Engineer: How does a small helical protein grip a surface where exposed nonpolar side chains lie among charged ones? That is the problem posed by this site on thiol reductase thioredoxin from a Candidatus Bathyarchaeota archaeon.

The target sequence is: MSDVLTVVDFWHERCPWCLMLDPVINELAEEYAGKIKFVKLNVLQSLGNRKLALSYGIMGTPTLVFFCAGRIVGQAVGFMPKENLKKILNDMLQRHRDCIEKSTPLEI

The starting minibinder, of 68 residues, is: QSLAAFIESGALDDEELALEIARDFGEKTENPELKLMYRMFKKNSPKMTRKQIHRVAKAIALYAMENQ

Here is the predicted structure of the unmutated complex.
């Protein structure tokens, strides 16, 4: 299991806000390479994907869900400009650091 | 239904037609979300590839026709 922050982008092809978010995510994925793993999940691609989205309570797209070692540490719903999303990513990186540090003794 | 038949016709695969439809709806609509959606599309389009622009324009057009 990866120890980097994982972001799952729940989206589909008929979602204009999702498609407009893609360039923003692509830019940030480049800027955060090595620090954040971006994964896309097309909610209309399969019944399994749709059921998975529902199990996380995803009621609309786009929705970004943030994971630390398989546990959710946050989510962001809807389209937002790059600068707003960047602030969210930095906050989620802090939550991820806190999550990892709780699993490892603090250095004193 | 007539919307489904329009979609299956492939009309929105024409890049210029998709853009024209998206612009027409986005500029003339009273729907605040659609108006904002088109405005944001225009703002972000300089950073987008031709293929991305077409995909978004098609999605906006479909959204607009479904929410008439």
């Amino acid at each position: 299991m990866s120890d980097v922050l994982t972001v799952v982008d729940f989206w589909h092809e008929r979602c204009p806000w999702c498609l407009m978010l893609d360039p923003v995510i692509n830019e940030l994925a480049e800027e955060y390479a090595g620090k954040i793993k971006f994964v896309k999940l097309n909610v209309l691609q399969s019944l399994g994907n749709r059921k998975l989205a529902l199990s996380y309570g995803i009621m609309g797209t786009p929705t970004l869900v943030f994971f630390c070692a398989g546990r959710i540490v946050g989510q962001a719903v809807g389209f937002m400009p790059k600068e707003n999303l960047k602030k969210i990513l930095n906050d989620m990186l802090q939550r991820h650091r806190d999550c990892i540090e709780k699993s490892t003794p603090l250095e004193i | 239904q007539s919307l489904a038949a329009f979609i299956e016709s492939g009309a929105l695969d024409d890049e210029e037609l998709a853009l024209e439809i998206a612009r027409d709806f986005g500029e003339k609509t009273e729907n605040p979300e659609l108006k904002l959606m088109y405005r944001m599309f225009k703002k972000n389009s300089p950073k987008m590839t031709r293929k991305q622009i077409h995909r978004v324009a098609k999605a906006i057009a479909l959204y607009a026709m479904e929410n008439q």

Analyst: Every structure and outcome here is computed, and none is measured. In the starting model, the binder's helices 3 and 4 face a largely helical stretch of the target bearing Pro16, Trp17, Leu19, Met20 and Pro23. The target's Phe79 and Glu13, both in loops, and its Glu27 lie nearby.

Engineer: Is the binder predicted to bind better with N44A?

Analyst: No, about the same. Asn44, in helix 3, only grazes target Phe79, and alanine makes no lasting contact, so there seems little to lose. The starting design remains the current lead.

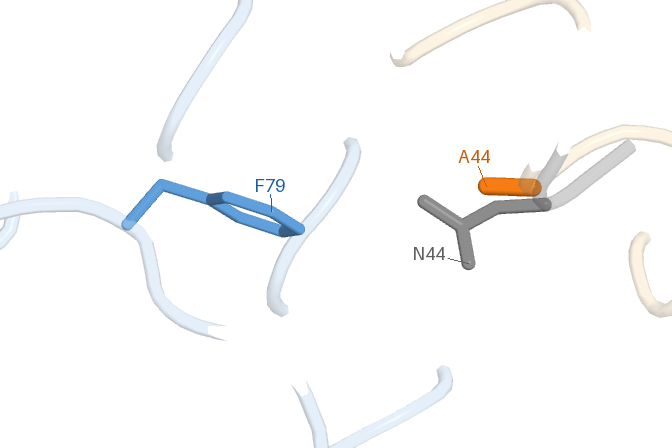
N44A beside target Phe79, with the old side chain in gray, the new one in orange and the target in blue. In every panel, a dashed line is a polar contact in that particular model; the description keeps to bonds found in a majority of the models.

Engineer: Choose one label for E33Y/V56Y: beneficial, detrimental or neutral.

Analyst: Detrimental, by prediction, so it is dropped. Glu33 in helix 3 lies against target Trp17 and hydrogen-bonds to it, while Val56 in helix 4 sits on target Leu19 and Met20. The variant cannot be placed reliably. Tyrosine may be too bulky for the valine's space, but either substitution could be responsible.

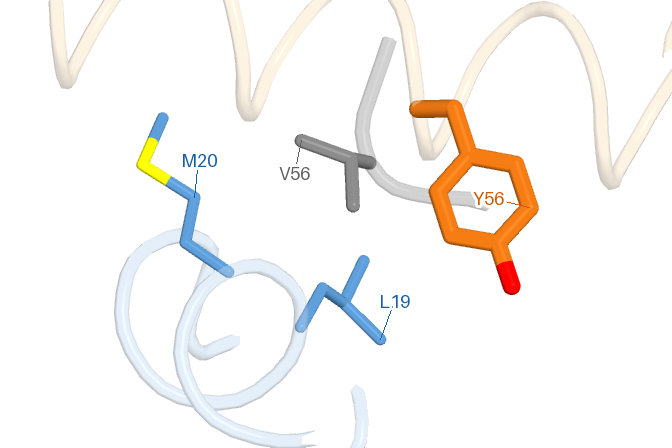
V56Y with target Leu19 and Met20.

Engineer: Evaluate N44S/A59P: better binder, worse binder or equivalent?

Analyst: A worse binder in the model, so the lead stands. Ala59 normally rests on target Pro16, and Asn44 brushes target Phe79, but the variant finds no convincing position. Proline lacks a backbone amide hydrogen and could disturb helix 4, though its effect is not separated from the serine's.

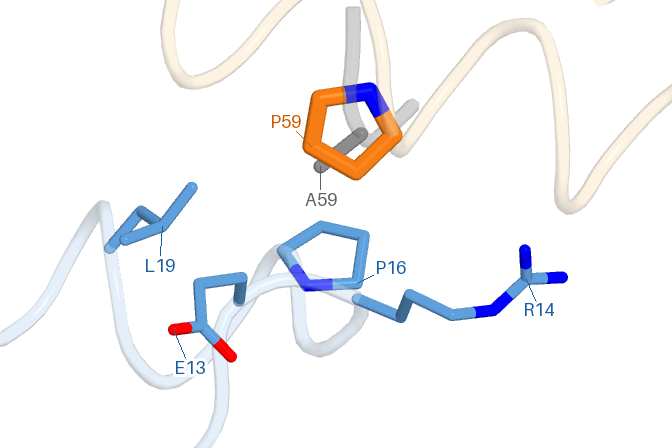
A59P with target Glu13, Arg14, Pro16 and Leu19.

Engineer: Does K47G/I60Y/A61L make this a weaker binder?

Analyst: Not weaker; predicted stronger, in fact, and it becomes the current lead. Lys47 in helix 3 skims target Glu27, and glycine skims both that and Pro23. In helix 4, Tyr60 touches target Pro16 more lightly than isoleucine does, and position 61 has no stable contact either way. Binder Met48 gains target Met20, while target Trp17 loses its hydrogen bond to Glu33 and its packing with Leu36. No single substitution can take the credit.

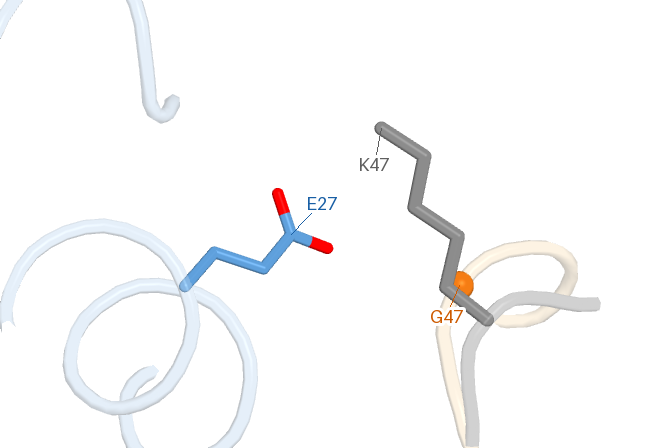
K47G with target Glu27.

Engineer: Does the new lead bind better with F41Y/R55Y?

Analyst: No, it is predicted to be far worse and is discarded. Binder Phe41 covers target Met20 and binder Arg55 lies along target Leu19, whereas the variant has no dependable placement. Burying a hydroxyl against methionine could be costly, as could exchanging a flexible cation for a rigid ring.

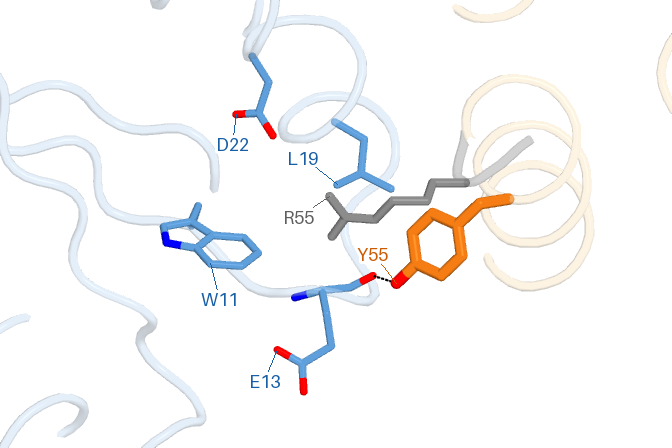
R55Y with target Trp11, Glu13, Leu19 and Asp22.

Engineer: Which label fits N44L: beneficial, detrimental or neutral?

Analyst: Beneficial, as computed, and it joins the lead. By this stage Asn44 rests against target Phe79, and leucine reaches both Phe79 and Met20. Binder Met40 also picks up target Met20, and Ala59 meets target Arg14. Since alanine makes no difference here, the gain probably comes from a nonpolar side chain long enough to bridge the patch, beyond simply removing the amide.

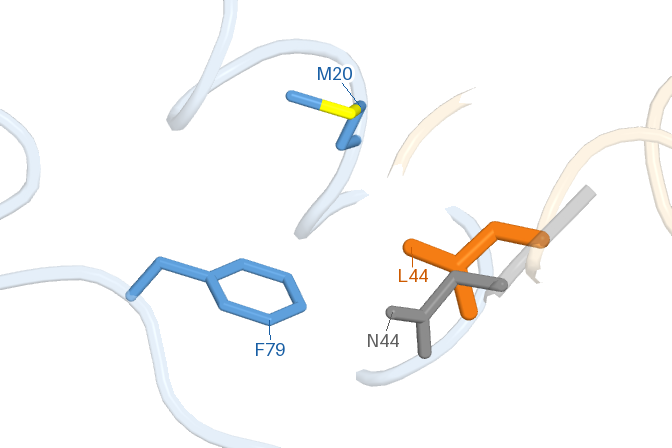
N44L with target Met20 and Phe79.

Engineer: Is L17A/Y60R a better binder, a worse one or equivalent?

Analyst: Equivalent in the prediction, and not kept. The binder's Leu17, in helix 2, has no regular contact with the target, nor does alanine. Arginine at 60 grazes target Pro16 just as tyrosine does. Glu33 and Leu36 regain their hold on target Trp17, but the contacts just acquired by Met40 and Ala59 disappear, perhaps an even trade.

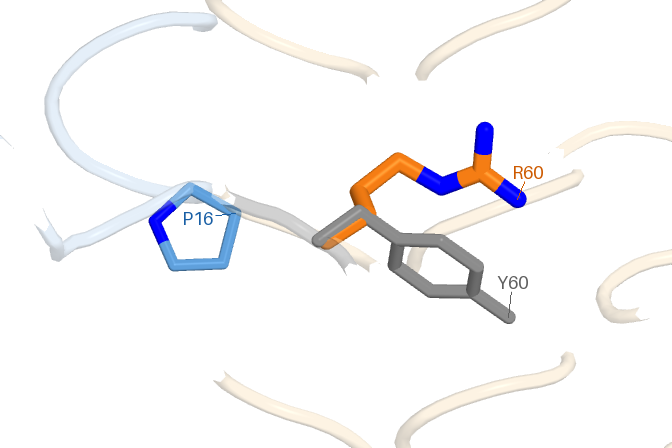
Y60R with target Pro16.

Engineer: Would V56L weaken binding?

Analyst: Yes, the model gives a weaker binder, so valine stays. Leucine keeps target Leu19 and Met20 and adds Pro16, but binder Met48 loses target Met20. The larger side chain may crowd a snug fit, so that touching more of the target comes at a neighbor's expense.

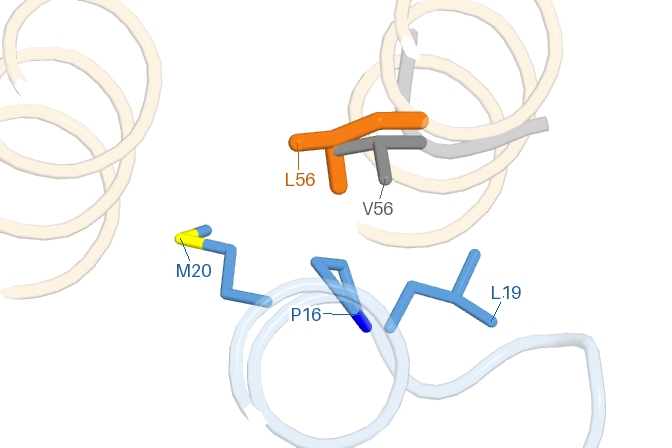
V56L with target Pro16, Leu19 and Met20.

Engineer: Does binding improve with E33D?

Analyst: No, predicted binding is far worse, and the lead is unchanged. Glu33 only brushes target Trp17 in the lead, yet with aspartate the binder's position becomes uncertain. So faint a contact does not explain the loss. Aspartate is shorter and less suited to helices, which might unsettle helix 3.

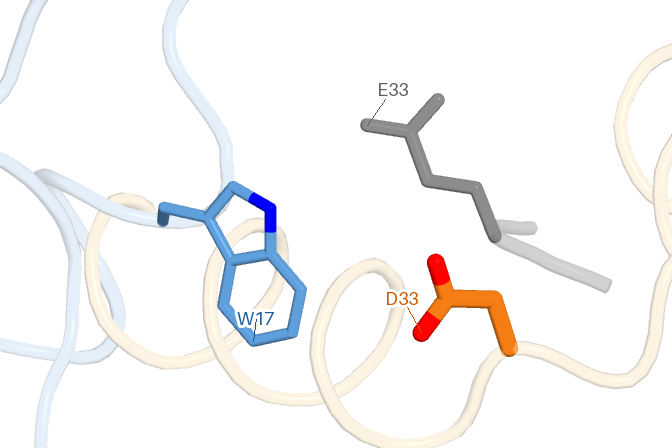
E33D laid onto the earlier design's pose, with target Trp17.

Engineer: Label M37I: beneficial, detrimental or neutral?

Analyst: Neutral in the model, so methionine is retained. From helix 3, both side chains press against target Pro16 and Trp17, and the variant also brings binder Leu36 onto Trp17. A nonpolar residue of similar volume apparently does the same job.

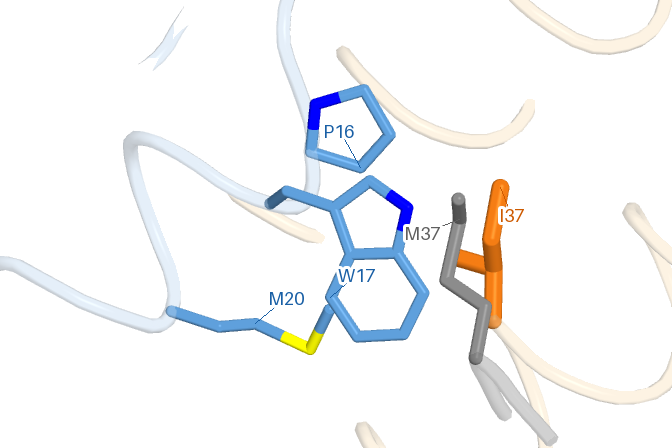
M37I with target Pro16, Trp17 and Met20.

Engineer: Evaluate R55K/L62G: better, worse or equivalent?

Analyst: Equivalent, as predicted binding goes, and neither is carried forward. In this lead Arg55 forms a salt bridge with target Glu13 and leans on Leu19, while lysine keeps only a light touch on Leu19. Position 62, also in helix 4, makes no lasting contact in either form. The salt bridge therefore looks dispensable.

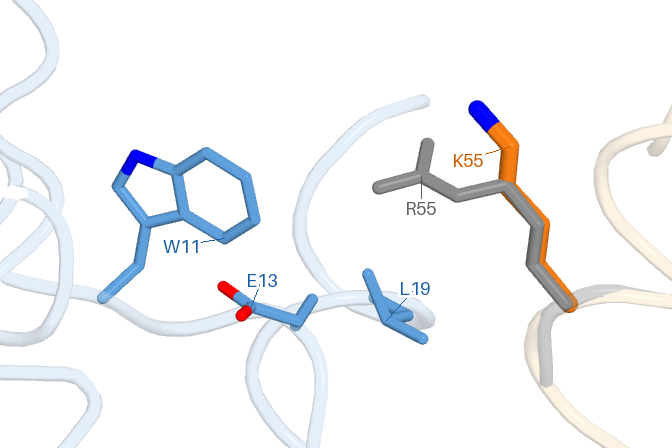
R55K with target Trp11, Glu13 and Leu19.

Engineer: Is the binder weaker with M37R/L62D?

Analyst: Yes, far weaker by prediction, and the lead holds. Met37 covers target Pro16 and Trp17, Leu62 has no steady partner, and the variant yields no trustworthy complex. A charge on that nonpolar patch is a plausible cause, although aspartate could also destabilize helix 4.

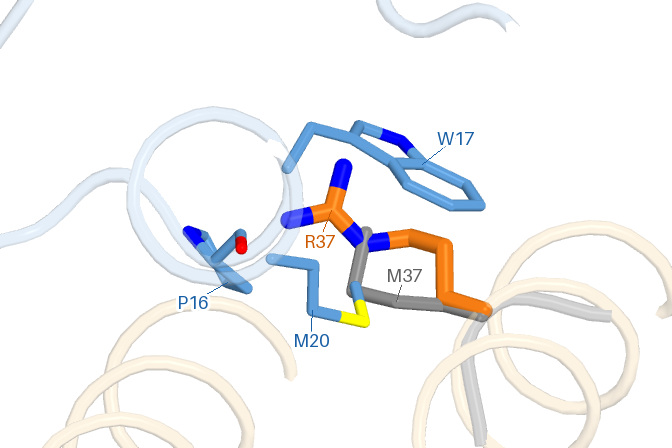
M37R laid onto the earlier design's pose, with target Pro16, Trp17 and Met20.

Engineer: Does it bind the target better with M40E/G47K?

Analyst: Yes, better in the model, and this becomes the current lead. Glu40 in helix 3 gives up methionine's contact with target Met20 but still lies against Trp17 and Phe79, presumably through its methylene groups. Gly47 has no consistent contact by now, whereas the restored lysine rests on target Glu27 and forms a salt bridge with it. That charge pairing is an attractive explanation, but the substitutions arrive together.

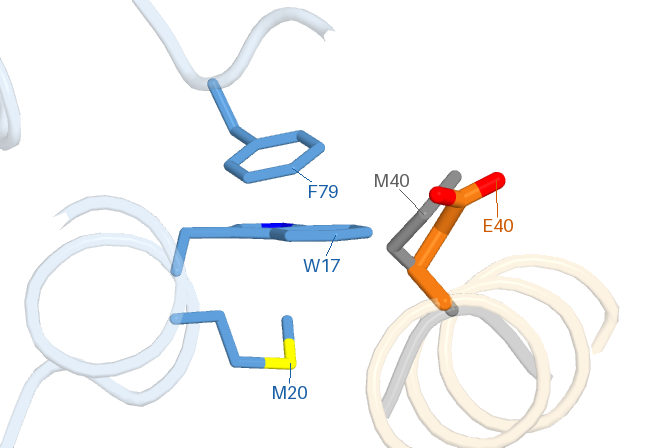
M40E with target Trp17, Met20 and Phe79.

Engineer: Is Y60E beneficial, detrimental or neutral?

Analyst: Detrimental, as modelled, so tyrosine stays. Both residues just skim target Pro16, and Glu33 and Leu36 even recover their interactions with target Trp17, leaving the decline unexplained by contacts. Arginine is tolerated here alongside L17A, so negative charge may be the difficulty.

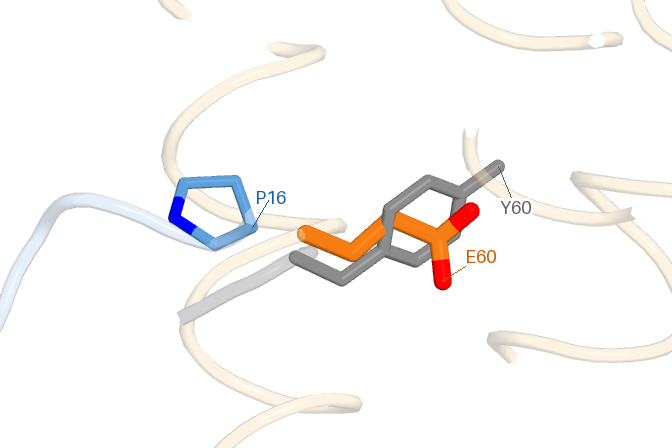
Y60E with target Pro16.

Engineer: Does M37F give a better binder, a worse one or an equivalent?

Analyst: A far worse binder by prediction, and it is set aside. The ring keeps methionine's contacts with target Pro16 and Trp17 and adds Met20. Binder Glu33, Leu36 and Glu40 gain contacts too, but Val56 loses target Met20. Given that isoleucine is tolerated, the bulky, rigid ring may be prying helix 4 out of register.

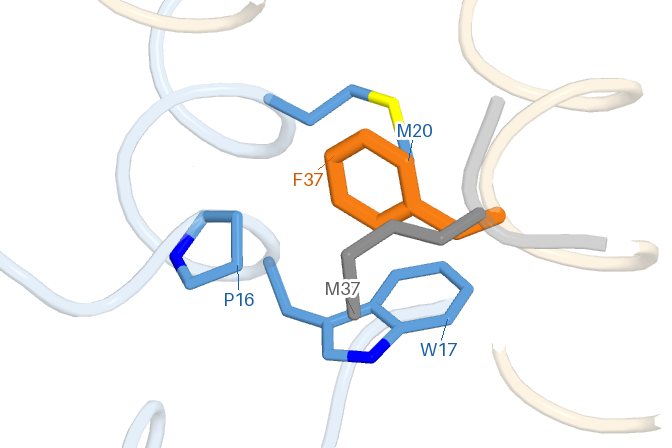
M37F with target Pro16, Trp17 and Met20.

Engineer: Tell me whether M48V makes a weaker binder.

Analyst: Yes, far weaker in the computation, so methionine remains. From its loop, Met48 spans target Met20 and Pro23, while valine reaches only Pro23. Leu36 gains target Trp17, but Leu44 loses target Phe79, and Lys47 loses both its packing and its salt bridge with target Glu27. Methionine's length seems to help seat this whole end of the interface.

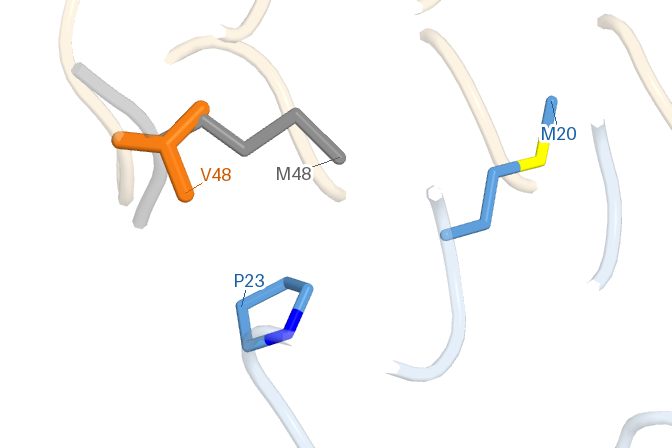
M48V with target Met20 and Pro23.

Engineer: Is binding better with E33D/M48Q/Y60R?

Analyst: No, it is expected to be far worse, and nothing is kept. In the lead, Met48 holds target Met20 and Pro23, while Glu33 and Tyr60 graze target Trp17 and Pro16 respectively. The variant has no well-defined placement. E33D is very damaging alone and might suffice, so the cost of a polar glutamine at 48 remains unknown.

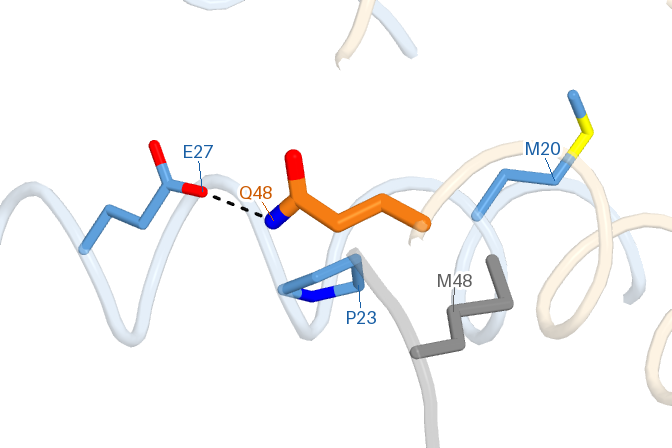
M48Q with target Met20, Pro23 and Glu27.

Engineer: Choose a label for F6Y: beneficial, detrimental or neutral.

Analyst: Beneficial, by prediction, and it enters the lead. Neither ring at this helix 1 position has a sustained contact with the target, so the interface offers no explanation. An effect on the binder's own fold is possible.

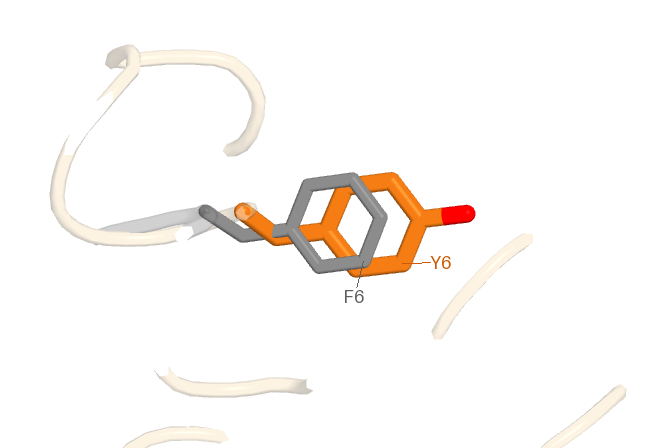
F6Y, with no target residue close enough to be drawn.

Engineer: Which design comes out best overall?

Analyst: The one carrying F6Y/M40E/N44L/I60Y/A61L, with position 47 back at its original lysine. It is predicted to bind far better than the start, and its interface is modelled with confidence.

Its sequence is: QSLAAYIESGALDDEELALEIARDFGEKTENPELKLMYREFKKLSPKMTRKQIHRVAKAYLLYAMENQ

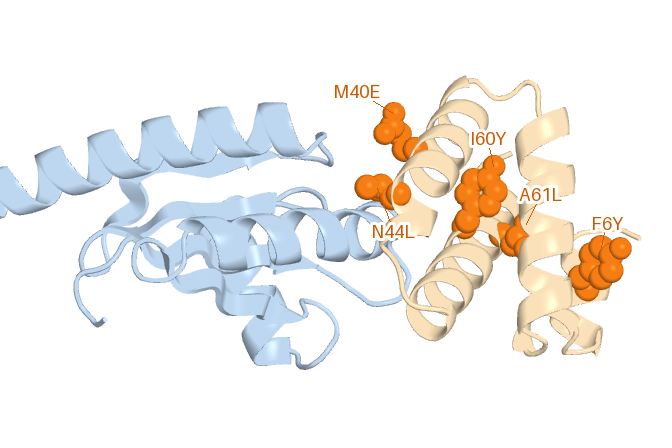
The whole final complex, with the target in pale blue, the binder in pale orange and side chains that differ from the start as orange spheres.

Engineer: What does this target want from a binder?

Analyst: The predictions favor closely fitted nonpolar cover around target Met20, supplied by binder Phe41, Leu44, Met48 and Val56. Binder Met37, Ala59 and Tyr63 cover target Pro16, Met37 and Glu40 meet target Trp17, and Arg55 and Val56 lie on target Leu19.

Size appears to matter as much as hydrophobicity. The models prefer leucine at 44 to bridge target Met20 and Phe79, long methionine at 48, compact valine at 56, and methionine or isoleucine at 37. They also favor Glu40 together with Lys47, which pairs with target Glu27, and tyrosine at 6 away from the interface.

They disfavor phenylalanine at 37, leucine at 56, valine at 48, aspartate at 33 and glutamate at 60. Arginine at 37, proline at 59 and tyrosine at 33, 41, 55 or 56 are suspect, though seen only in combinations. Above all, the predictions favor side chains that fill the available space without displacing their neighbors.